The target is a DsrE family protein from Pseudomonadota, or possibly one domain of it.

Target sequence: MGTAKTLVVLGRHDHTEAMRVAAGLTIFGHAVRLILMGGPVADTPENAVQAESLELADVEPETTVPDQGLPYLDTAALAAALATAEAVISL

Starting nanobody, numbered sequentially along the chain: QVQLVESGGGLVQPGRSLRLSCAASGYNLLFGRSAWYRQAPGKQRELVASIRGESNINYADSVKGRFTISRDNGKNTVYLQMNSLKPEDTAVYYCNVKDTQYWGQGTQVTVSS

Modelled complex:
Amino acid sequence: MGTAKTLVVLGRHDHTEAMRVAAGLTIFGHAVRLILMGGPVADTPENAVQAESLELADVEPETTVPDQGLPYLDTAALAAALATAEAVISL
Amino acid sequence: QVQLVESGGGLVQPGRSLRLSCAASGYNLLFGRSAWYRQAPGKQRELVASIRGESNINYADSVKGRFTISRDNGKNTVYLQMNSLKPEDTAVYYCNVKDTQYWGQGTQVTVSS
């Protein structure tokens, strides 16, 4: 695991795709932070499948949206996360 | 702050049905585990049903085939449909989210002739 990249996946516009990509990158051995933005993730069948995939991949999503019961990042915490990432994938 | 509000409990005759609801605020039920537990007088609280994601659903053996747990898309609410109720289902039913971290106040279900 000595060469795994630290990646940040931002879910700005497509929460479903952001979750899918984060789970996939983690399964391939990358260290991944998933940060969901813009609004609450809707409880749709598609998103429920991806939430389950995140759990199987042992990815706990973080959020910039308050009151979701997920680890919350304010502006300073988000900036710190981005500053330490080796790559950022915005979706 | 996380709030869970249960409703739908009551007194019913054996063989009848009830539907319990748990409306959540401050927590997105899509993520993590939602569950119903029950506690009869003098007994330990026991898991009745749990749901994670789309397909990870578990039931206690005593309720399989009679009870159904579900979430409502867009309402941030978890349900327990209880069919073919028996006197041994009498208990206080509790909504739980994020494993054992957040609990509702409970709703009484009494199944009696």

All structures and binding outcomes here come from prediction, not from measurement.

The first candidate combines Y27L, F31I and S55N. In the starting binder, which serves as the reference, Tyr27 grazes target Gly69 and Ser55 makes no steady contact, while Phe31 lies against target Met19, Val41, Ala51, Leu54, Pro61 and Leu70. Set against the reference, the candidate is predicted to bind less well. No reliable pose emerges. Isoleucine may be too small to fill the hydrophobic site of the phenyl ring, but the three edits cannot be separated.

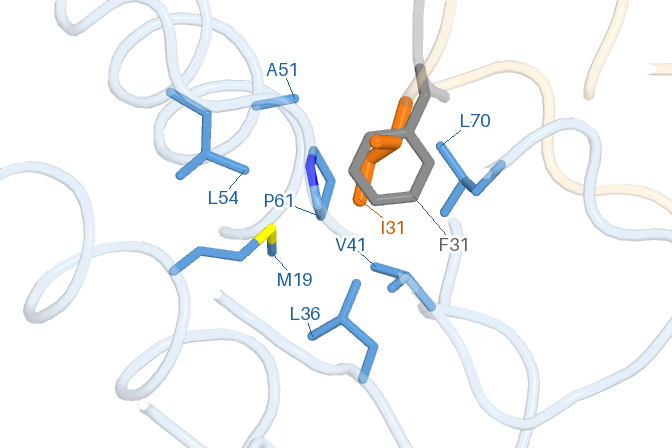
F31I amid target Met19, Val41, Ala51, Pro61 and Leu70, with the old side chain gray, the new one orange and target residues blue. These views use one predicted model apiece and draw its polar contacts as dashes; the description keeps to bonds found in a majority of the models.

The next edit is E54A, in CDR2, where the binder's glutamate rests on target Pro45, Ala48 and Val49. For the binder carrying it, the modelled association is on par with the reference, which is retained. Alanine only brushes those residues and target Glu52. The glutamate probably contributes little, since its nonpolar neighbors offer no partner for a charge.

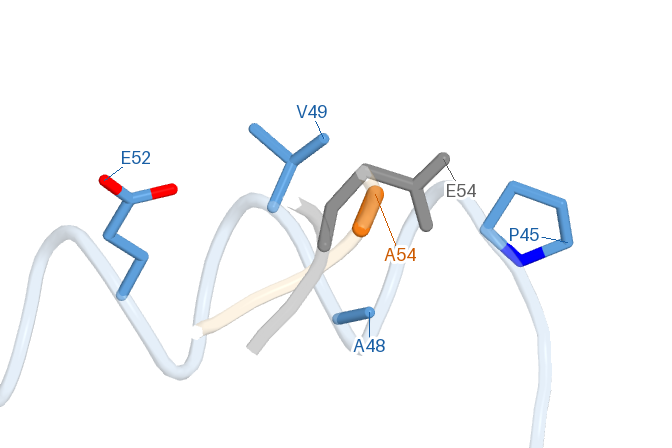
E54A beside target Pro45, Ala48, Val49 and Glu52.

Y27E replaces the CDR1 tyrosine that skims target Gly69. After this edit, the predicted affinity is about the same, and the reference stands. Glu27 finds no lasting partner. Elsewhere, binder Asn73 gains a backbone hydrogen bond to target Asp43, and binder Phe31 loses touch with target Val41. The ring at position 27 appears dispensable.

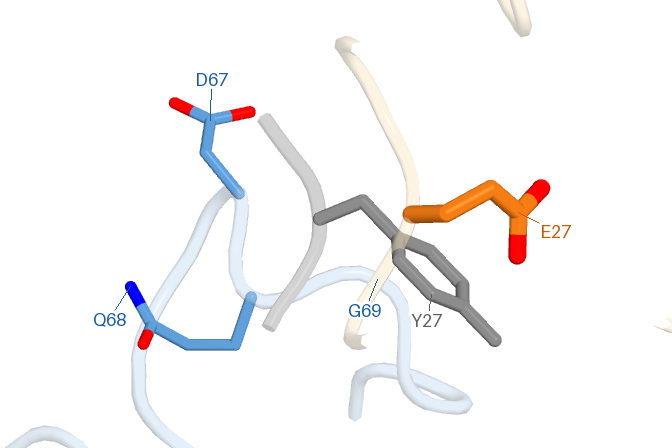
Y27E near target Asp67, Gln68 and Gly69.

G32Y puts a large side chain on a CDR1 glycine that has no steady contact with the target. The computed verdict is strongly stabilizing for binding, and this candidate becomes the reference. Tyr32 hydrogen-bonds to target Glu60 and packs against both Glu60 and Leu70. Binder Arg33 also gains a backbone hydrogen bond to target Glu55, while binder Arg52 and Asn56 settle against target Leu56 and Glu52, respectively. Tyrosine likely suits this spot because its ring covers nonpolar surface while its hydroxyl can donate to a carboxylate.

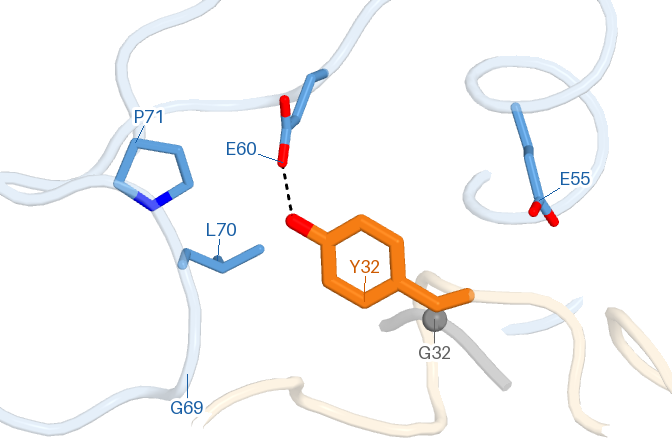
G32Y with target Glu55, Glu60 and Leu70.

N28L alters a binder asparagine that hydrogen-bonds to the backbone of target Gln68, lies against Gly69 and shares a main-chain hydrogen bond with it. One would expect this candidate to bind far more weakly than the reference, and it is dropped. Leucine still touches Gly69, but both hydrogen bonds disappear, as does the one from binder Arg33 to target Glu55. New packing by binder Tyr27 on target Pro40, Val41 and Gln68 does not compensate. Leucine is close to asparagine in size, so the missing polar amide is the likely cause.

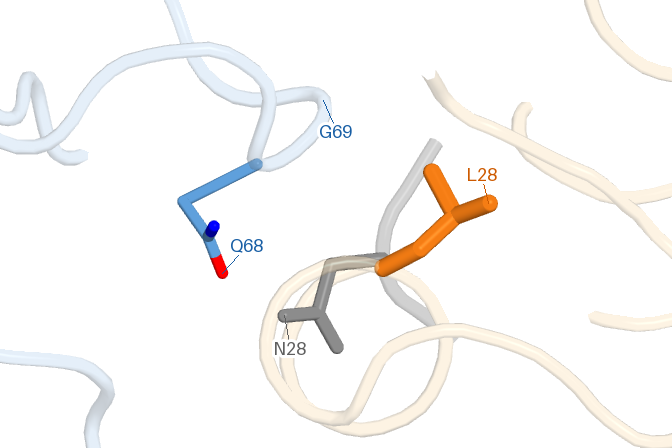
N28L beside target Gln68 and Gly69.

N56R changes a CDR2 asparagine that both touches and hydrogen-bonds to target Glu52. Between candidate and reference, the candidate is the weaker predicted binder, so Asn56 stays. Arginine forms a salt bridge with Glu52 but loses the packing. An exposed ion pair may not repay the cost of ordering a long, flexible side chain.

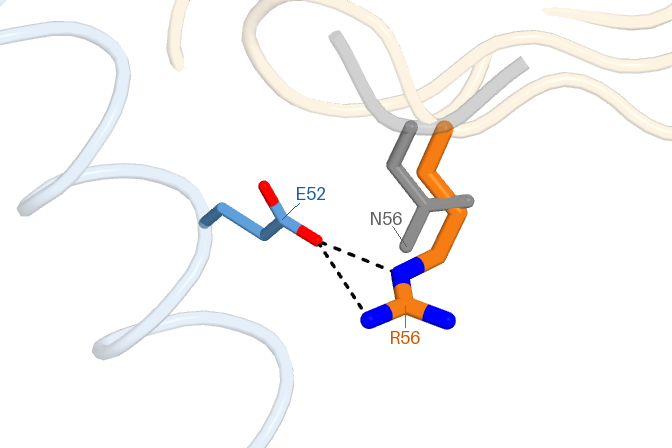
N56R facing target Glu52.

Y27K, Y32W and N56G arrive together. In the reference, Tyr27 brushes target Gly69, Tyr32 engages target Glu60 and Leu70, and Asn56 bonds to target Glu52. The candidate's modelled binding proves inferior, and it is set aside. Lys27 makes a salt bridge with Glu60, and Trp32 lies on target Glu55 and Glu60, but without the tyrosine's hydrogen bond or its Leu70 contact. Gly56 holds nothing. The losses at binder positions 32 and 56 plausibly outweigh the new ion pair, though neither is isolated.

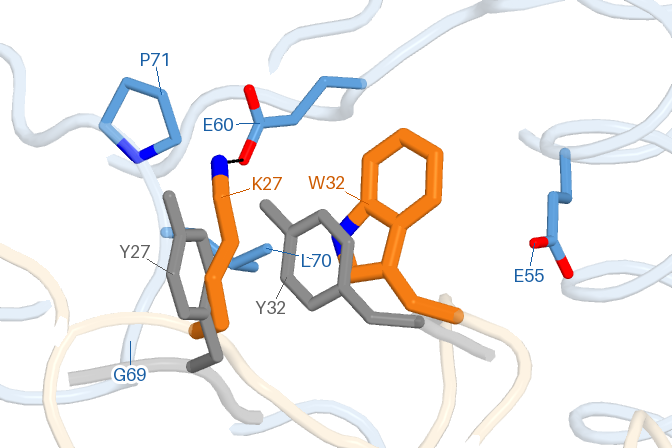
Y32W and Y27K near target Glu55, Glu60, Gly69 and Leu70.

N28G removes the binder side chain at the point where CDR1 bonds to target Gln68 and Gly69. The predicted association is heavily disfavored relative to the reference, which is kept. The complex cannot be modelled with confidence. Like leucine, glycine lacks the side-chain amide, and it may also loosen the loop. Both results suggest that Asn28 fastens CDR1 to the target's backbone.

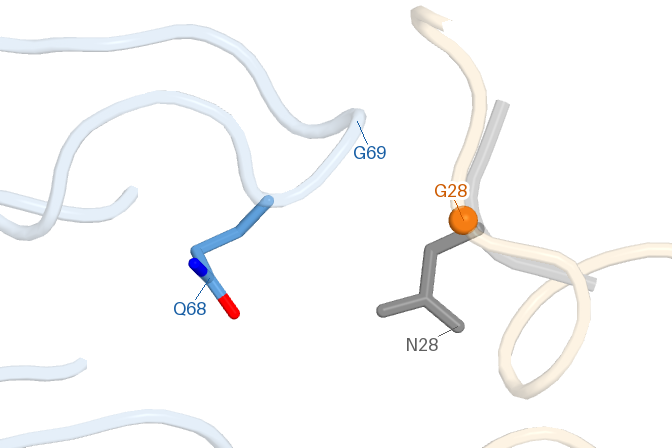
N28G beside target Gln68 and Gly69.

Another candidate carries Y32D, R52L and G53L. Binder Tyr32 normally engages target Glu60 and Leu70. Binder Arg52 forms a salt bridge with target Glu55 and lies along Glu52 and Leu56, while binder Gly53 skims target Ala48 and Glu52. After these edits, the computed affinity is lower, and none is kept. The pose shifts: Asp32 meets target Gly69, Leu52 hardly reaches Glu55, and Leu53 rests on target Ala51 and Glu52. Binder Asn28 trades its usual partners for target Val41 and Asp67. Adding an acid and removing a base probably suits this glutamate-rich surface poorly.

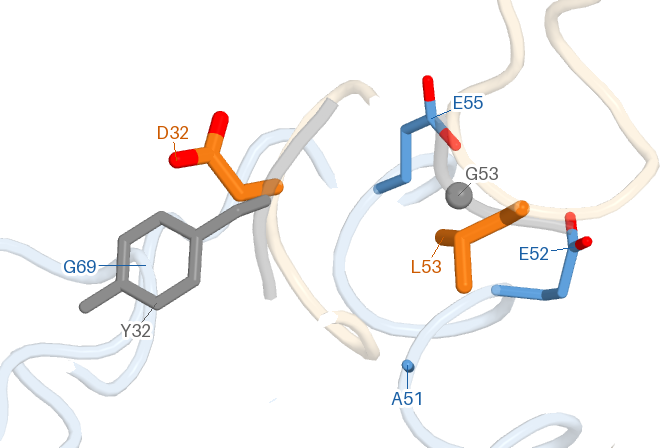
Y32D and G53L with target Ala51, Glu52, Glu55 and Gly69, the old binder laid onto the new pose.

Y32K offers a positive charge in place of the binder ring that contacts target Glu60 and Leu70. The predicted effect is strongly destabilizing for binding, and Tyr32 remains. No dependable pose is found. Although lysine could in principle pair with Glu60, charge alone seems a poor substitute for a rigid ring that both packs and hydrogen-bonds.

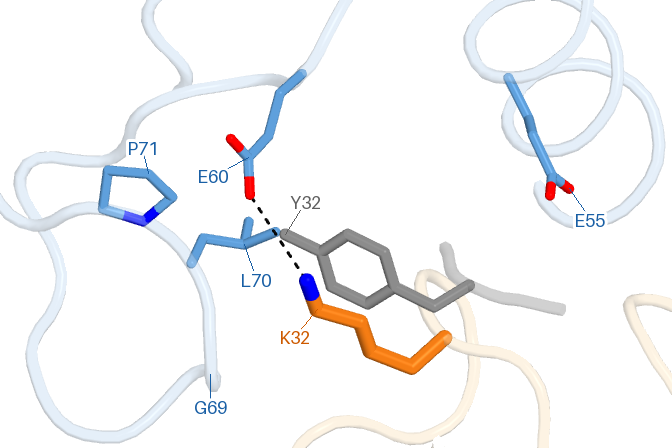
Y32K near target Glu55, Glu60 and Leu70.

Y32G, E54G and T100G introduce three glycines into the binder. Tyr32 holds target Glu60 and Leu70, Glu54 rests on target Pro45 and Val49, and Thr100 in CDR3 has no steady partner. This candidate would be expected to bind far more weakly, so the reference is unchanged. Gly32 only grazes target Glu55, Gly54 makes light contacts, Gly100 makes none, and binder Arg52 leaves target Leu56. Undoing G32Y is the likeliest cause, given its earlier effect alone.

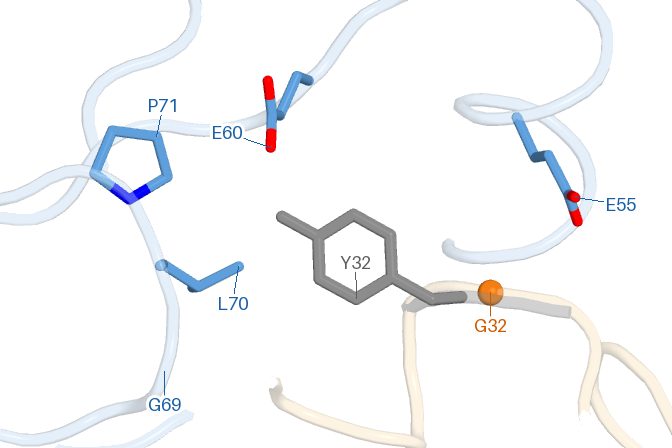
Y32G near target Glu55, Glu60 and Leu70.

Y32G next appears with R33Q and E54D. Besides the tyrosine's hold on target Glu60 and Leu70, this involves the backbone bond from binder Arg33 to target Glu55 and the packing of binder Glu54 on target Pro45 and Val49. Of candidate and reference, the candidate is predicted to be much the weaker, and it is discarded. Gly32 now makes a backbone bond to Glu55, while Gln33 and Asp54 scarcely touch the target. Binder Arg52 and Asn56 lose the packing that arrived with Tyr32, hinting that the tyrosine also helps seat CDR2.

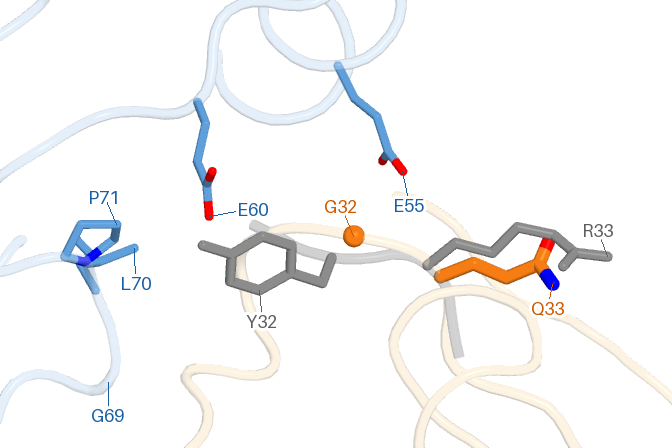
Y32G and R33Q with target Glu55, Glu60 and Leu70.

F31V, R33N and N56T alter the binder's phenyl ring among target Met19, Val41, Ala51, Pro61 and Leu70, along with the residues that hydrogen-bond to target Glu55 and Glu52. Measured against the reference only by prediction, the candidate binds far less well and is not kept. Its pose is uncertain. Both candidates that shrink Phe31 thus lack a reliable pose, which suggests a need for the large ring, although each carries other edits.

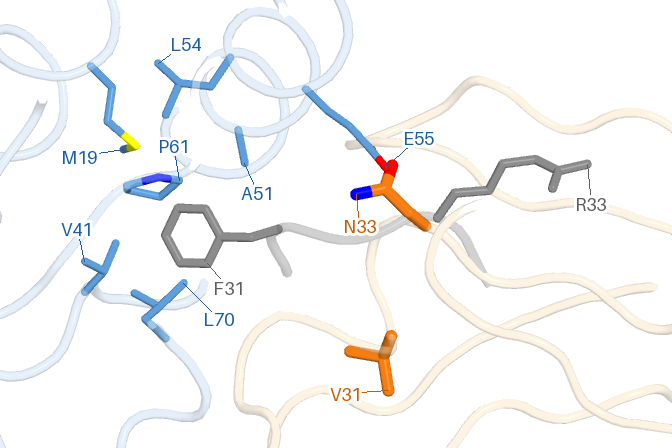
F31V and R33N, laid onto the earlier design's pose, with target Met19, Val41, Ala51, Glu55, Pro61 and Leu70.

K98N changes a CDR3 lysine that forms a salt bridge with target Glu60. For this binder, the modelled association is strongly disfavored, and Lys98 is retained. Asparagine makes no steady contact, binder Arg33 loses its bond to target Glu55, and binder Arg52 lifts off target Glu52 and Leu56. A new salt bridge from binder Arg71 to target Asp43 does not make up for this. Lysine's reach and charge appear to complement Tyr32 in holding Glu60.

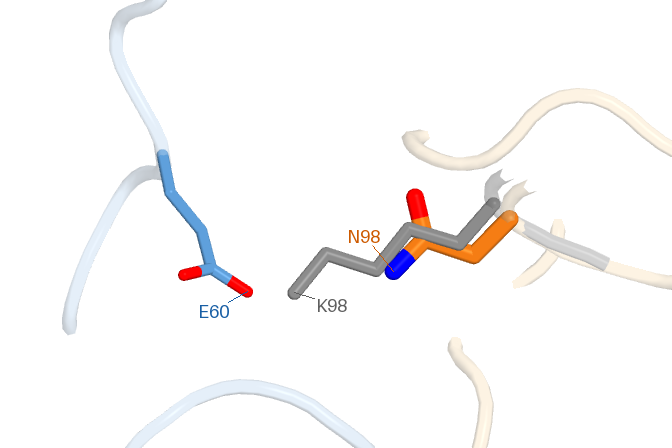
K98N opposite target Glu60.

Y27L is now made alone, at the binder tyrosine that brushes target Gly69. After the edit, the predicted affinity is higher, and the candidate becomes the reference. Leucine touches Gly69 just as lightly, so the contacts do not explain the gain. The same edit was in the first candidate, a reminder that a combination says little about any one of its members.

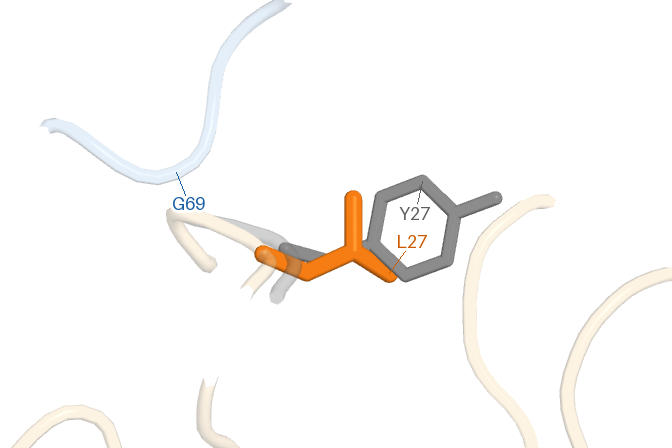
Y27L beside target Gly69.

E54A is tried on this reference, in which binder Glu54 lies against target Pro45. The computed verdict is neutral for binding, and the edit is not adopted. Alanine rests on target Ala48 instead, and binder Leu30 gains contact with target Ala51. Once more the glutamate seems unnecessary.

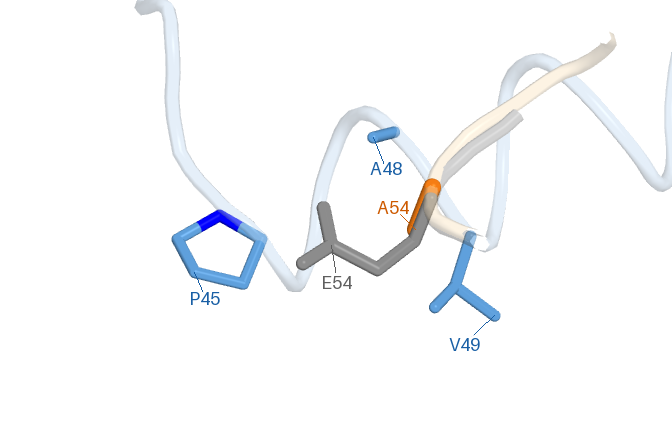
E54A with target Pro45, Ala48 and Val49.

G53S, E54A and S55G rework three consecutive CDR2 residues. Gly53 skims target Ala48 and Glu52, Glu54 touches target Pro45, and Ser55 has no steady partner. One would expect this candidate to bind more tightly, and all three edits enter the reference. Ser53 packs against target Ala51 and Glu52, Ala54 against target Val49 and Glu52, and both make backbone hydrogen bonds to Glu52, which Gly55 also grazes. Binder Phe31 and Arg52 give up packing on target Met19 and Glu55, respectively. Small residues may let the loop's backbone approach the target helix. Since E54A alone is neutral, the gain presumably needs one or both of its companions.

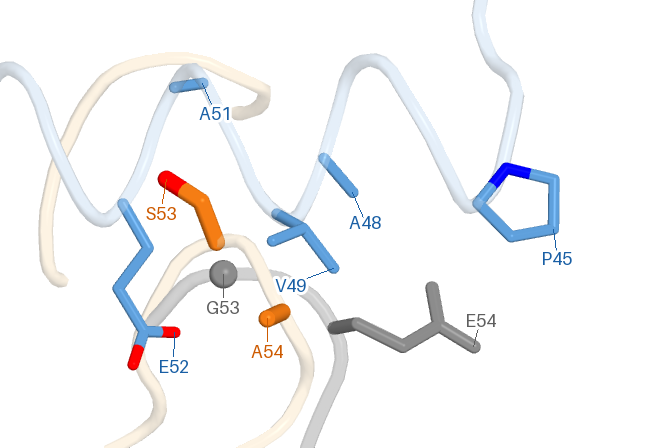
E54A and G53S along target Ala48, Val49, Ala51 and Glu52.

L27I, S53R and A54L change the binder leucine near target Gly69 and the two small residues whose backbones bond to target Glu52. Here the candidate is predicted to bind much more weakly than the reference, which stands. Ile27 still grazes Gly69, Arg53 forms a salt bridge with target Asp43 and touches Ala48, and Leu54 lies on target Ala48 and Val49. Both backbone bonds to Glu52 vanish, along with the packing of binder Asn56 on it. The bulkier side chains probably hold CDR2 away from the helix.

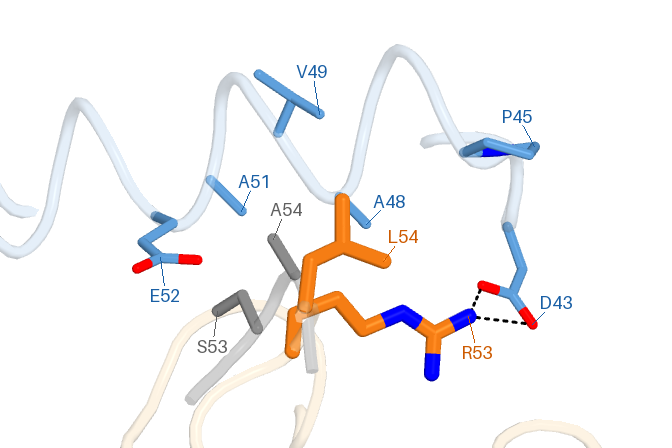
S53R and A54L with target Asp43, Ala48, Val49 and Glu52.

G26A adds a methyl group to a binder glycine in faint contact with target Gly69. In predicted binding, the candidate is indistinguishable from the reference, so Gly26 stays. Alanine makes the same faint contact, suggesting that this position lies at the margin of the interface.

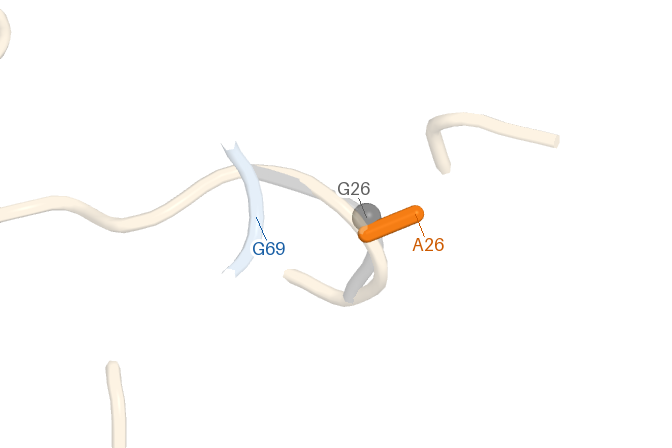
G26A near target Gly69.

The best design carries Y27L, G32Y, G53S, E54A and S55G. It is predicted to bind far better than the starting nanobody, with a confidently modelled interface.

Final sequence: QVQLVESGGGLVQPGRSLRLSCAASGLNLLFYRSAWYRQAPGKQRELVASIRSAGNINYADSVKGRFTISRDNGKNTVYLQMNSLKPEDTAVYYCNVKDTQYWGQGTQVTVSS

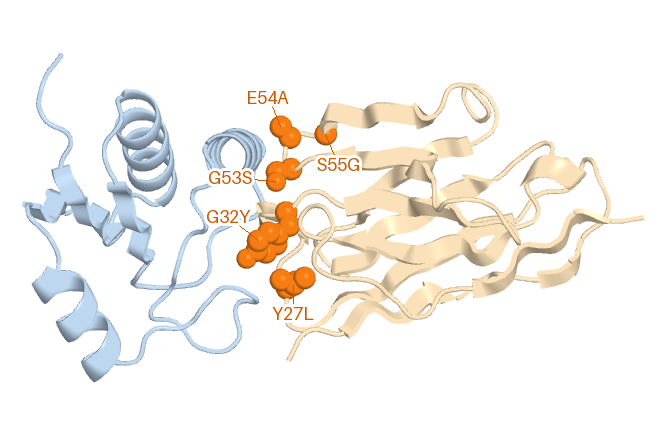
The final complex, with the target pale blue, the binder pale orange and side chains that differ from the start as orange spheres.

Against this target, the predictions favor a CDR1 that combines packing with well-placed hydrogen bonds. Binder position 28 calls for asparagine against the backbone of target Gln68 and Gly69, and position 32 for tyrosine spanning target Glu60 and Leu70. Position 31 appears to need a large hydrophobic ring among target Val41, Ala51, Pro61 and Leu70, though it is never edited alone. Leucine is preferred at position 27, for reasons the contacts do not reveal.

The target's glutamates organize the rest. In the models, Glu60 takes a salt bridge from binder Lys98, and Glu55 takes one from binder Arg52 as well as a backbone bond from Arg33. Target Glu52 is best served by asparagine at binder position 56 and small residues at 53 to 55, which allow backbone hydrogen bonds. Binder Asp99 remains close to the like charge of target Glu55, an untested point.

The predictions disfavor replacing Asn28, Tyr32 or Lys98, and argue less directly against shrinking Phe31 or crowding positions 53 and 54. They also disfavor adding positive charge merely because the surface is acidic: the candidates that gain a salt bridge at the expense of existing hydrogen bonds or packing are all predicted to bind more weakly.